The target is a DUF721 domain-containing protein from Thermodesulfobacteriota.

Target sequence: MRQWKKIQEVLRAVIDISSAISTVMSRLKKLSDGHYVELLTFKKDRSIRIVKISDGELLVVESGYARERLQVAPDKLKTTLKKLIKKEFPRSNKLHLNFGEQPDS

Starting nanobody, numbered sequentially rather than by an antibody scheme: QVQLQESGGGLVQAGGSLRLSCAGSGRLSDFYSVAWFRQAPGKEREFVSSIWKKDNITVYRDSVKGRFTIARDNAANAVYLQMNSLKPEDTAVYYCAARSTAFSASYWGQGTQVTVSS

Folding the sequences together gives this model.
């Protein structure tokens, strides 16, 4: 039963870019393995998705000006997000916040 | 299918050391990551440490940083967890887990008991 997907759709929000990193860090603490937190531009044409593989393994998926997949250690996530937010969201004031279960690849 | 087997657990006094080994039926260096988890009675399984195929990046749970070291030995086809300065709160069954891709389910070993007496 995929109840979390429906919960993800209900919990979508728009947040100020100034809150993006703290919000992602806070949500990842309680996120189940195989789930993600995602930031998108207001037009939803660029995104940064953080997938929790496990407490010790994160995958950051950049989809915008660049398309990259980055293995990121938890203690390096904040620094990585600062760089990616500056790169992908240079003119954004607000971002969509999204959550969900990462599909099997 | 890959099979993993942990070894090296046992009973040790607080302040002591143990080295856990994880051996696999497939080449462990080809996995996206190999990790150690632990589970104490009545508690949820928790991450301890991992070593990644990419650049042999190592990750540690904060409570074990400086005391535990994860390492890969490709010649022996093994991943080790050197546990120093053991504390009673390190008592748990330790599991090795390997993930072939970022999105695949992990292969798990059977676990090895570590008991740290005061």
């Amino acid at each position: 039963m995929r109840q979390w997907k429906k919960i993800q759709e209900v919990l979508r929000a728009v947040i100020d870019i100034s809150s993006a990193i703290s919000t992602v860090m806070s949500r990842l603490k309680k996120l189940s393995d195989g789930h993600y937190v995602e930031l998108l531009t207001f037009k939803k044409d660029r995104s940064i998705r953080i997938v929790k593989i496990s407490d010790g393994e994160l995958l950051v998926v950049e989809s915008g000006y660049a398309r990259e997949r980055l293995q990121v250690a938890p203690d390096k996530l904040k620094t990585t997000l600062k760089k990616l937010i500056k790169k992908e969201f240079p003119r954004s004031n607000k971002l969509h916040l999204n959550f969900g279960e990462q599909p099997d690849s | 299918q890959v099979q993993l087997q942990e070894s090296g657990g046992g009973l040790v006094q607080a302040g002591g050391s143990l080295r856990l080994s994880c051996a696999g039926s497939g080449r462990l260096s080809d996995f996206y990551s190999v990790a150690w988890f632990r589970q104490a009675p009545g508690k949820e399984r928790e991450f301890v440490s991992s070593i990644w195929k990419k650049d042999n990046i190592t990750v540690y749970r904060d409570s074990v940083k400086g005391r535990f070291t994860i390492a890969r030995d490709n010649a022996a086809n093994a991943v080790y967890l050197q546990m120093n300065s053991l504390k009673p709160e390190d008592t748990a069954v330790y599991y090795c887990a390997a993930r072939s891709t970022a999105f695949s389910a992990s292969y798990w070993g059977q676990g090895t008991q570590v008991t740290v007496s005061s």

All structures and changes in binding described here come from computational prediction, not from measurement.

## Variant 1: positions 50 and 59

Predicted binding is reduced after p.Ser50Asp/p.Val59Tyr. These replacements add a negative charge and a large aromatic ring to the binder's CDR2. Neither the variant nor the starting design is placed reliably on the target, so contacts cannot explain the loss. The starting design remains the reference, meaning the best design so far.

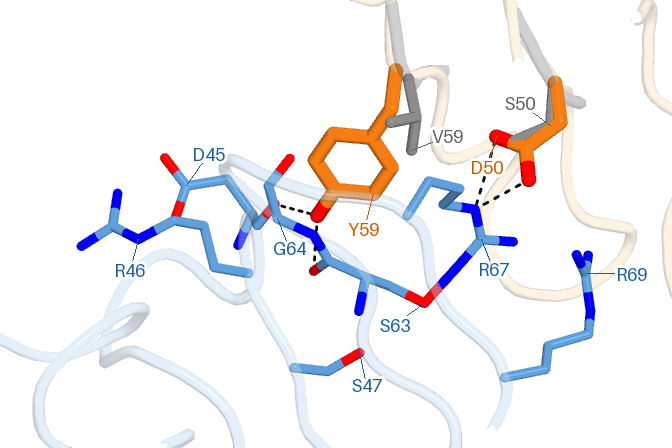
Close-up of p.Ser50Asp/p.Val59Tyr near target Asp45, Arg46 and Arg67, with the old binder laid onto the new pose, old side chains in gray, new ones in orange and target residues in blue. Dashes in these pictures mark polar contacts in a single prediction; the text counts only contacts that most of the models share.

## Variant 2: position 52

Compared with the reference, p.Trp52Asn is predicted to bind worse. A small polar amide takes the place of a broad indole ring in CDR2. The binding mode stays uncertain, and the replacement is dropped.

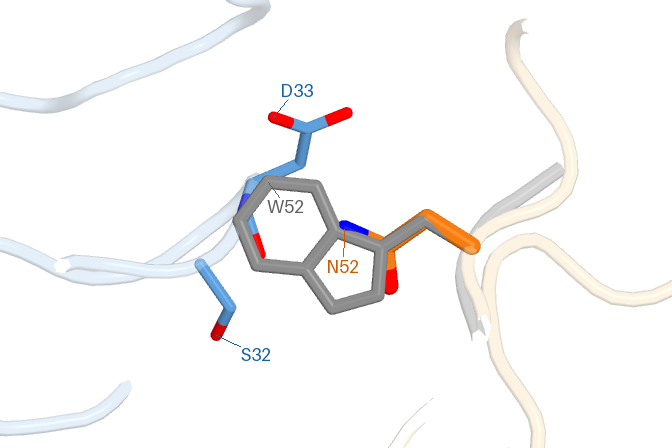
The p.Trp52Asn site near target Ser32 and Asp33, with the old binder superposed on the new pose.

## Variant 3: position 54

The p.Lys54Phe variant is expected to bind the target less well. It trades a flexible, positively charged CDR2 side chain for a hydrophobic ring. No dependable contacts account for the result, and the binder keeps Lys54.

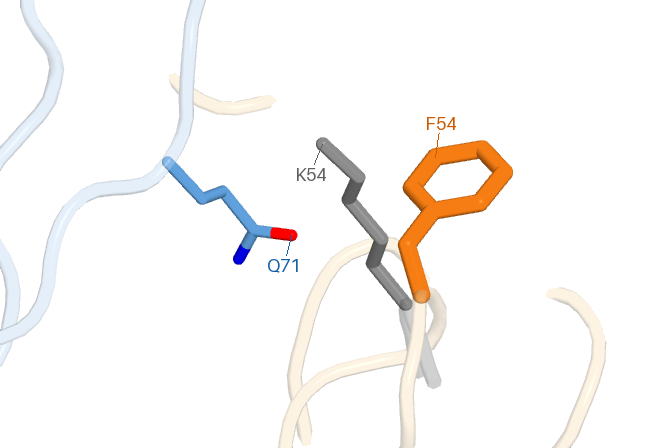
The p.Lys54Phe replacement beside target Gln71.

## Variant 4: position 99

Modelled with the target, p.Arg99Leu appears to be a weaker binder. Leucine removes a charge and hydrogen-bond donors from CDR3, but the complex is too uncertain to identify a lost partner. Arg99 stays.

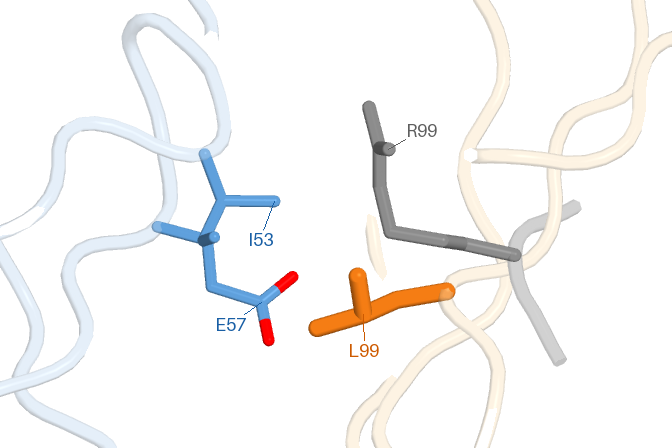
The p.Arg99Leu replacement with target Ile53 and Glu57.

## Variant 5: position 103

With p.Phe103Asp, the nanobody is predicted to bind less tightly. A short carboxylate replaces a hydrophobic ring in CDR3. There is still no trustworthy pose to interpret, and the reference is unchanged.

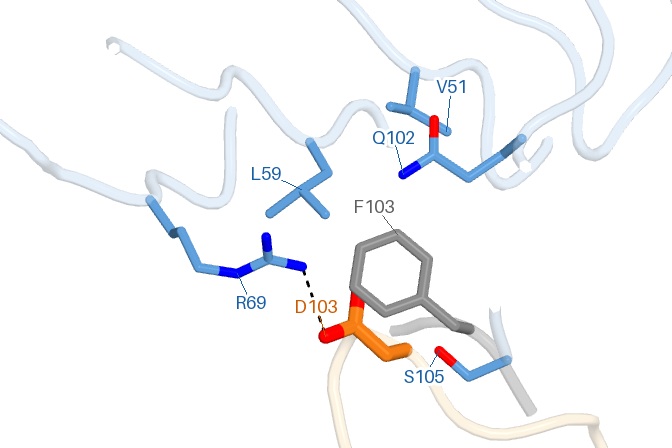
The p.Phe103Asp site with target Val51, Leu59 and Arg69.

## Variant 6: position 103

The computed effect of p.Phe103Leu on binding is favorable. A defined pose emerges, with binder Leu103 resting against Leu59 in a target strand. Since leucine outperforms phenylalanine whereas aspartate falls below it, this site seems to suit a hydrophobic side chain smaller than an aromatic one. This variant becomes the reference.

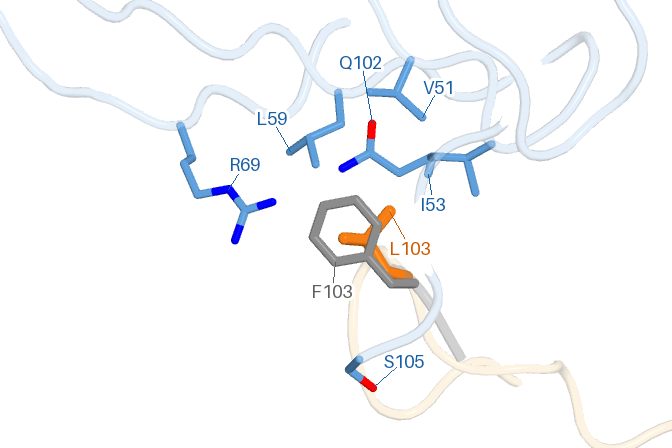
The p.Phe103Leu site with target Val51, Ile53 and Leu59.

## Variant 7: positions 59 and 104

Predicted binding improves after p.Val59Tyr/p.Ser104Arg. In CDR2, Val59 touches target Gly56, whereas Tyr59 lies against target Glu57, Val72 and Ala73 and hydrogen-bonds to the Val72 backbone. In CDR3, Ser104 has no consistent partner, but the longer, positive Arg104 reaches the acidic target Asp104.

The binder also moves. Its Ser50 takes over from Ser33 in hydrogen-bonding to target Glu57, its Phe47 leaves target Asp55 for Ser54 and Glu57, and its Phe37 loses target Ser54. Either replacement could underlie the gain, and both are carried forward.

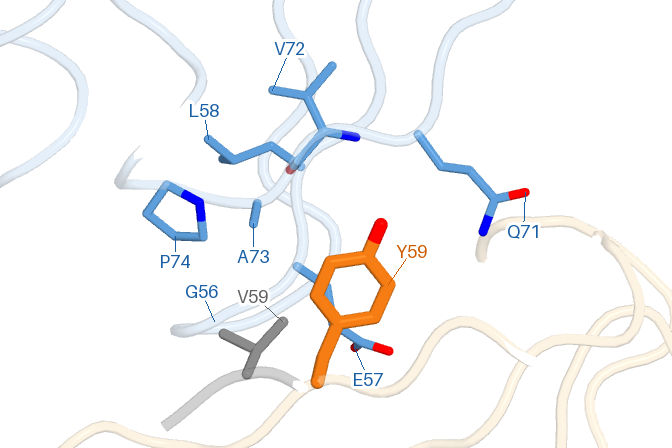
The p.Val59Tyr replacement among target Gly56, Glu57, Val72 and Ala73.

## Variant 8: position 52

Against the new reference, p.Trp52Phe is predicted to bind better. Trp52 in CDR2 contacts target Ile53 and Gln71 and hydrogen-bonds to Glu57. Phe52 cannot make that bond, but sits against target Glu57, Gln71, Val72 and Ala73.

The smaller ring may permit the accompanying shift in pose, in which binder Tyr32 meets target Gln71 and binder Ser33 hydrogen-bonds to Glu57 and Gln71. In exchange, binder Phe47 leaves target Ser54 and Glu57, and binder Ser50 loses its bond to Glu57. Phe52 joins the reference.

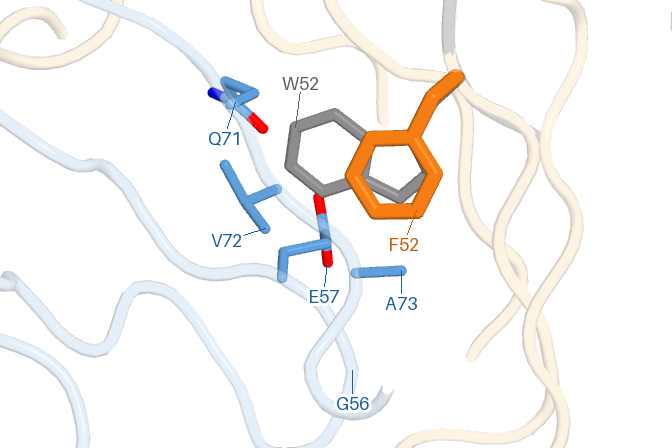
The p.Trp52Phe site with target Glu57, Gln71 and Val72, the old binder overlaid on the new pose.

## Variant 9: positions 52 and 99

The p.Phe52Trp/p.Arg99Met variant is expected to bind far worse and is discarded. In the reference, binder Arg99 lies against target Ile53 and forms a salt bridge with Glu57, which neutral methionine cannot do. The variant has no reliable pose, although it differs from variant 7 only by Met99, suggesting that this charge pair helps anchor the binder.

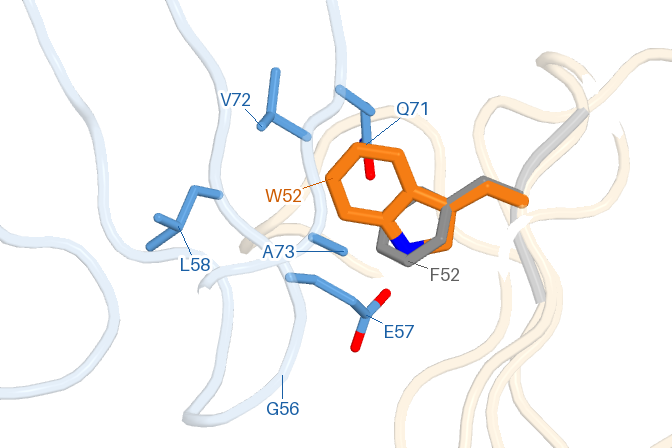
The p.Phe52Trp site near target Glu57 and Gln71, with the variant laid onto the earlier pose.

## Variant 10: positions 102 and 103

In the modelled complex, p.Ala102Pro/p.Leu103Phe appears to be a much weaker binder. In the reference CDR3, Ala102 touches target Leu59, while Leu103 now meets target Arg69 and Gln102. Stiffening the backbone and enlarging the adjacent side chain may spoil this fit, but no clear pose remains to show how. Neither replacement is kept.

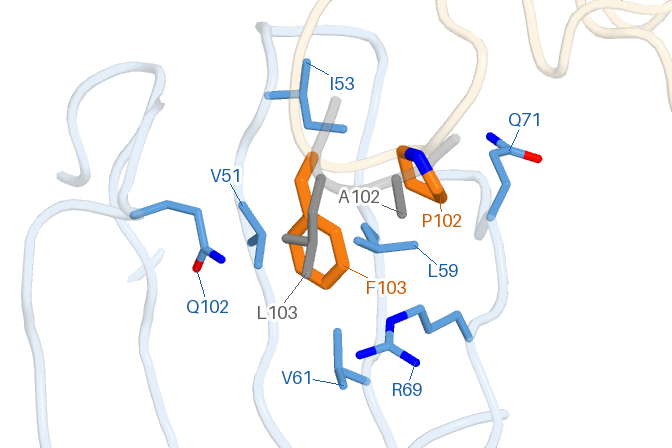
The p.Ala102Pro/p.Leu103Phe pair with target Ile53, Leu59, Arg69 and Gln102.

## Variant 11: positions 50 and 103

With p.Ser50Gln/p.Leu103Tyr, the nanobody is predicted to bind far less tightly. Binder Ser50 in the reference hydrogen-bonds to the backbone of target Gly56, and binder Leu103 rests on target Arg69 and Gln102. Both new side chains are larger, so crowding at either site could explain why the placement becomes uncertain. The reference stands.

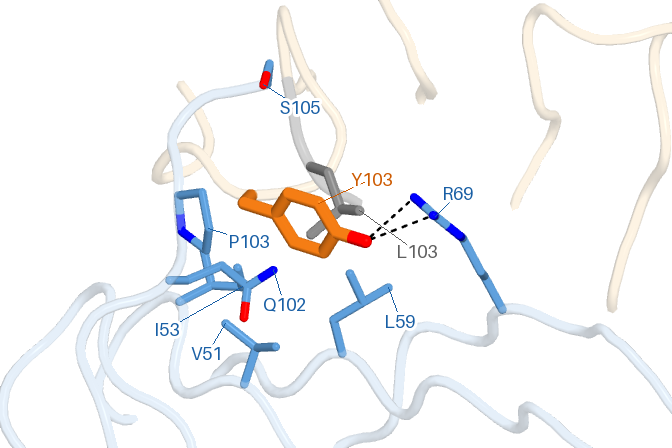
The p.Leu103Tyr replacement near target Leu59, Arg69 and Gln102.

## Variant 12: positions 52 and 59

The computed effect of p.Phe52Tyr/p.Tyr59Trp is strongly unfavorable. The reference's CDR2 rings cover adjoining target patches, Phe52 around Gln71 and Val72, and Tyr59 over Gly56, Ala73, Pro74 and Asp75. With both enlarged, no dependable pose is found, perhaps for lack of room. The pair is rejected.

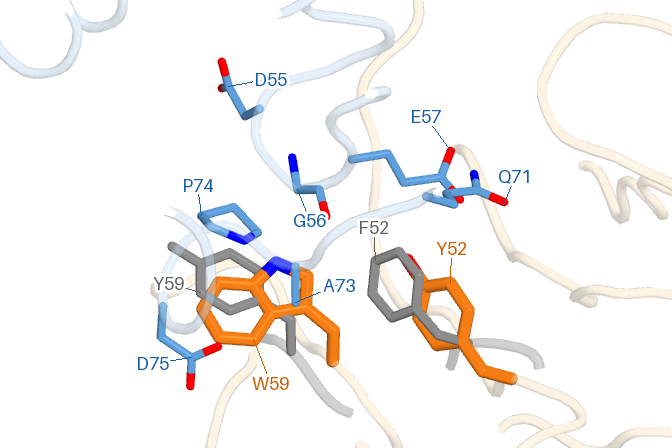
The p.Phe52Tyr/p.Tyr59Trp pair with target Gly56, Gln71, Ala73 and Asp75.

## Variant 13: position 102

Predicted binding falls sharply after p.Ala102Pro. The reference pose, with binder Ala102 against target Leu59, gives way to an undefined one. Proline alone is therefore disruptive in this background, possibly because it restricts the CDR3 backbone, and the reference is unchanged.

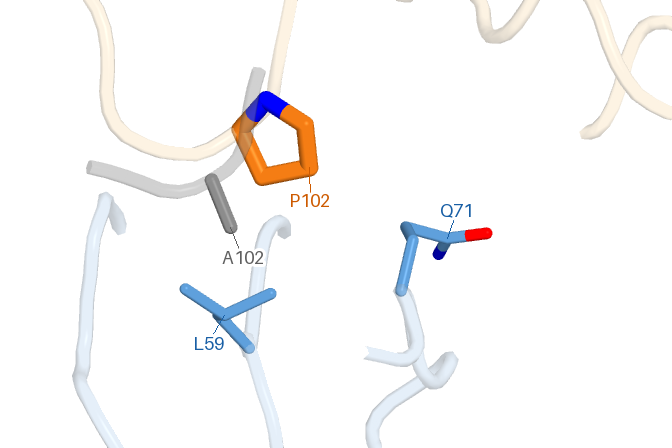
The p.Ala102Pro replacement beside target Leu59 and Gln71.

## Variant 14: positions 59 and 103

Relative to the reference, p.Tyr59Ile/p.Leu103Arg is predicted to bind far worse. Isoleucine removes the ring covering target Ala73 to Asp75, while arginine brings positive charge to a position that adjoins target Arg69. Lost packing and repulsion are both plausible, but the variant lacks a reliable pose and its effects cannot be separated. It is set aside.

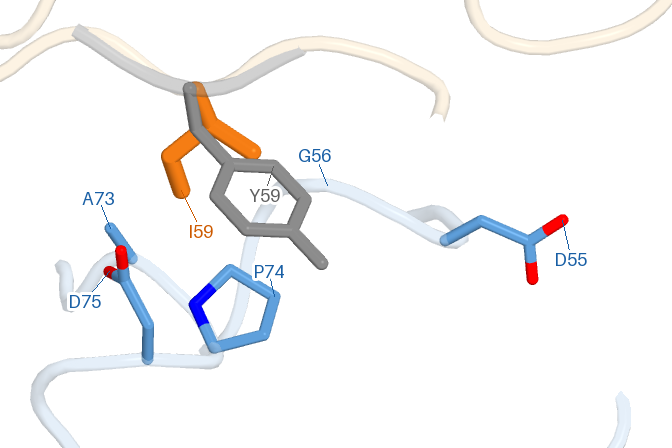
The p.Tyr59Ile site near target Gly56, Ala73 and Pro74, with the variant superposed on the earlier pose.

## Variant 15: positions 33 and 35

The p.Ser33His/p.Ala35Asn variant is expected to bind much less well. In the reference CDR1, Ser33 hydrogen-bonds to target Glu57 and Gln71, and Ala35 only grazes Glu57. Larger side chains may not fit around that glutamate, although the resulting complex is too uncertain to confirm this. Both small residues stay.

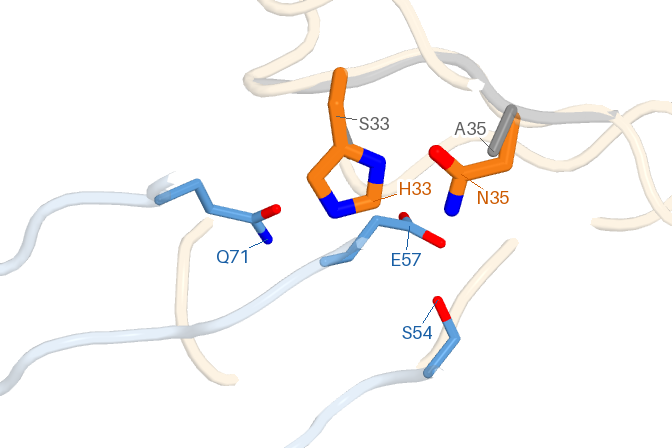
The p.Ser33His/p.Ala35Asn pair near target Ser54, Glu57 and Gln71, with the variant laid onto the earlier pose.

## Variant 16: position 105

As modelled, p.Ala105Val appears to be a far weaker binder and is dropped. Ala105 in CDR3 has no persistent target partner, so contacts do not explain why valine leaves the pose undefined. An indirect effect on loop shape is possible.

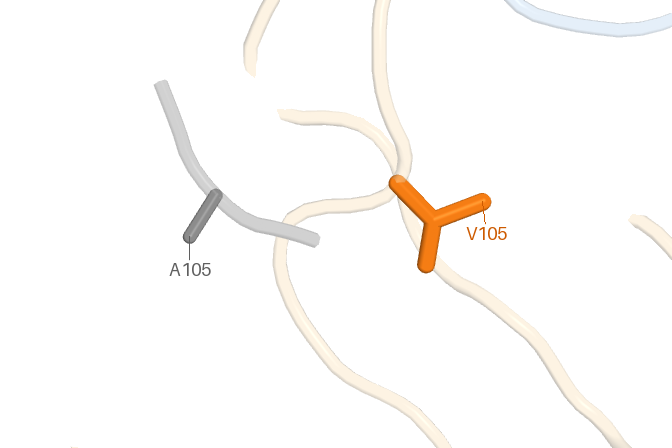
The p.Ala105Val variant laid onto the earlier pose, with no target residue near enough to be drawn.

## Variant 17: position 52

With p.Phe52Tyr, the nanobody is predicted to hold the target much less tightly. The ring still meets target Gln71, Val72 and Ala73, but exchanges its contact with Glu57 for a hydrogen bond to the Gly56 backbone. Binder Ser50 loses its own bond to that backbone, and binder Lys54 parts from target Leu70. The added hydroxyl thus seems to displace an existing interaction, and it is not adopted.

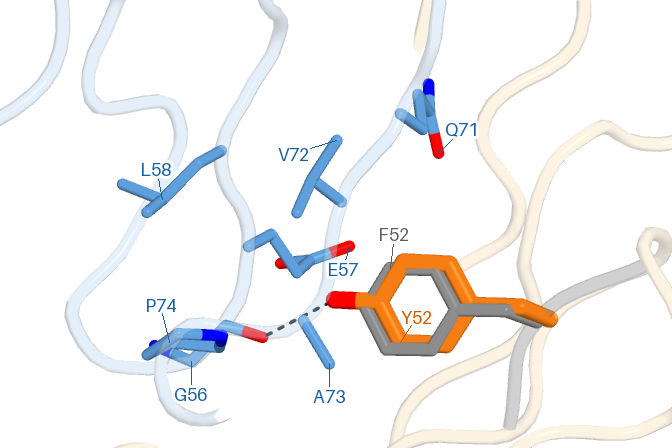
The p.Phe52Tyr replacement among target Gly56, Glu57, Gln71 and Ala73.

## Variant 18: positions 52 and 102

The computed effect of p.Phe52Asn/p.Ala102Pro is favorable. Binder Asn52 trades the ring's broad packing for a hydrogen bond to target Gln71, while Pro102 keeps alanine's contact with target Leu59 and adds Ile53. As the pose shifts, binder Tyr32 gains a hydrogen bond to Gln71, and binder Phe47 returns to target Ser54 and Glu57. Binder Ser33 loses its bonds to Glu57 and Gln71, and binder Phe37 leaves Ser54.

Asn52 alone is unfavorable in the starting design, as is Pro102 alone in variant 13. Their effects therefore depend on context, perhaps because a smaller residue at 52 lets the binder settle where proline fits. Both are kept.

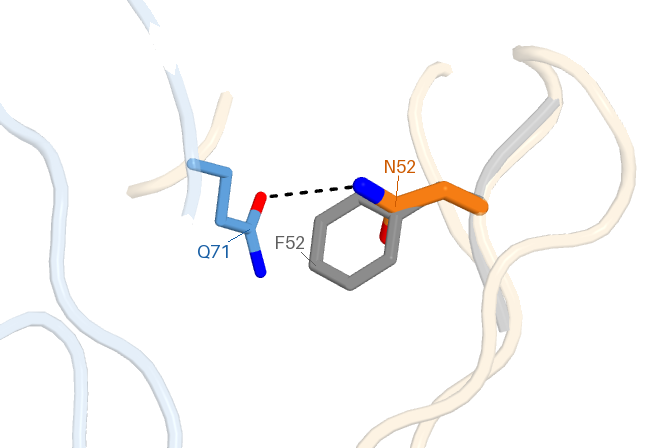
The p.Phe52Asn site beside target Gln71, with the old binder laid onto the new pose.

## What the target asks of a binder

Variant 18 is the best design overall and is predicted to bind far better than the start, through a confidently modelled interface. It carries p.Trp52Asn/p.Val59Tyr/p.Ala102Pro/p.Phe103Leu/p.Ser104Arg.

Final sequence: QVQLQESGGGLVQAGGSLRLSCAGSGRLSDFYSVAWFRQAPGKEREFVSSINKKDNITYYRDSVKGRFTIARDNAANAVYLQMNSLKPEDTAVYYCAARSTPLRASYWGQGTQVTVSS

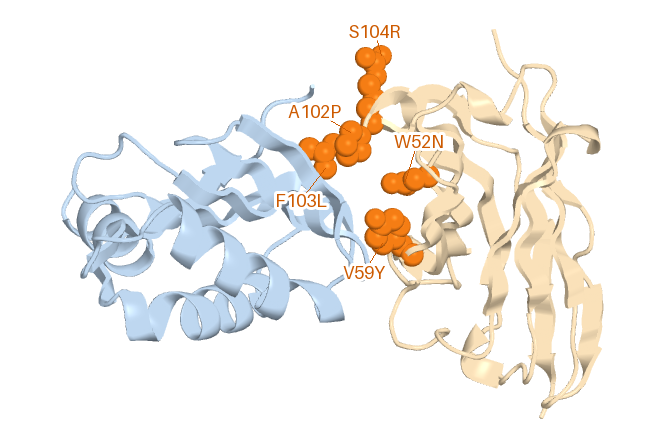
The whole final complex, with the target in pale blue, the binder in pale orange and side chains that differ from the start as orange spheres.

The predictions favor polar partners for target Glu57 and Gln71. Glu57 takes a salt bridge from binder Arg99 and a hydrogen bond from the small Ser50, while Gln71 hydrogen-bonds to binder Tyr32 and Asn52. Aromatic residues flank these bonds: binder Tyr59 covers target Glu57 and Gln71 to Ala73, bonding to the Gln71 backbone, and framework Phe47 rests on target Ser54, Gly56 and Glu57.

The target's hydrophobic strand residues appear to suit compact nonpolar side chains in CDR3, with Pro102 on target Ile53 and Leu59, and Leu103 on target Val51 and Ile53 as well as Gly34 and Gln102. Basic residues complete the interface, as framework Lys65 forms a salt bridge with target Asp75 and binder Arg104 contacts target Asp104.

In the backgrounds tested, the predictions disfavor removing the binder's charge at 99, aspartate or phenylalanine at 103, tyrosine at 52 and valine at 105. Larger residues at 33, 35 and 50, and replacements of Tyr59, also fare poorly, though they are tested only in pairs. Proline at 102 is favored only alongside Asn52, so these positions are best chosen together.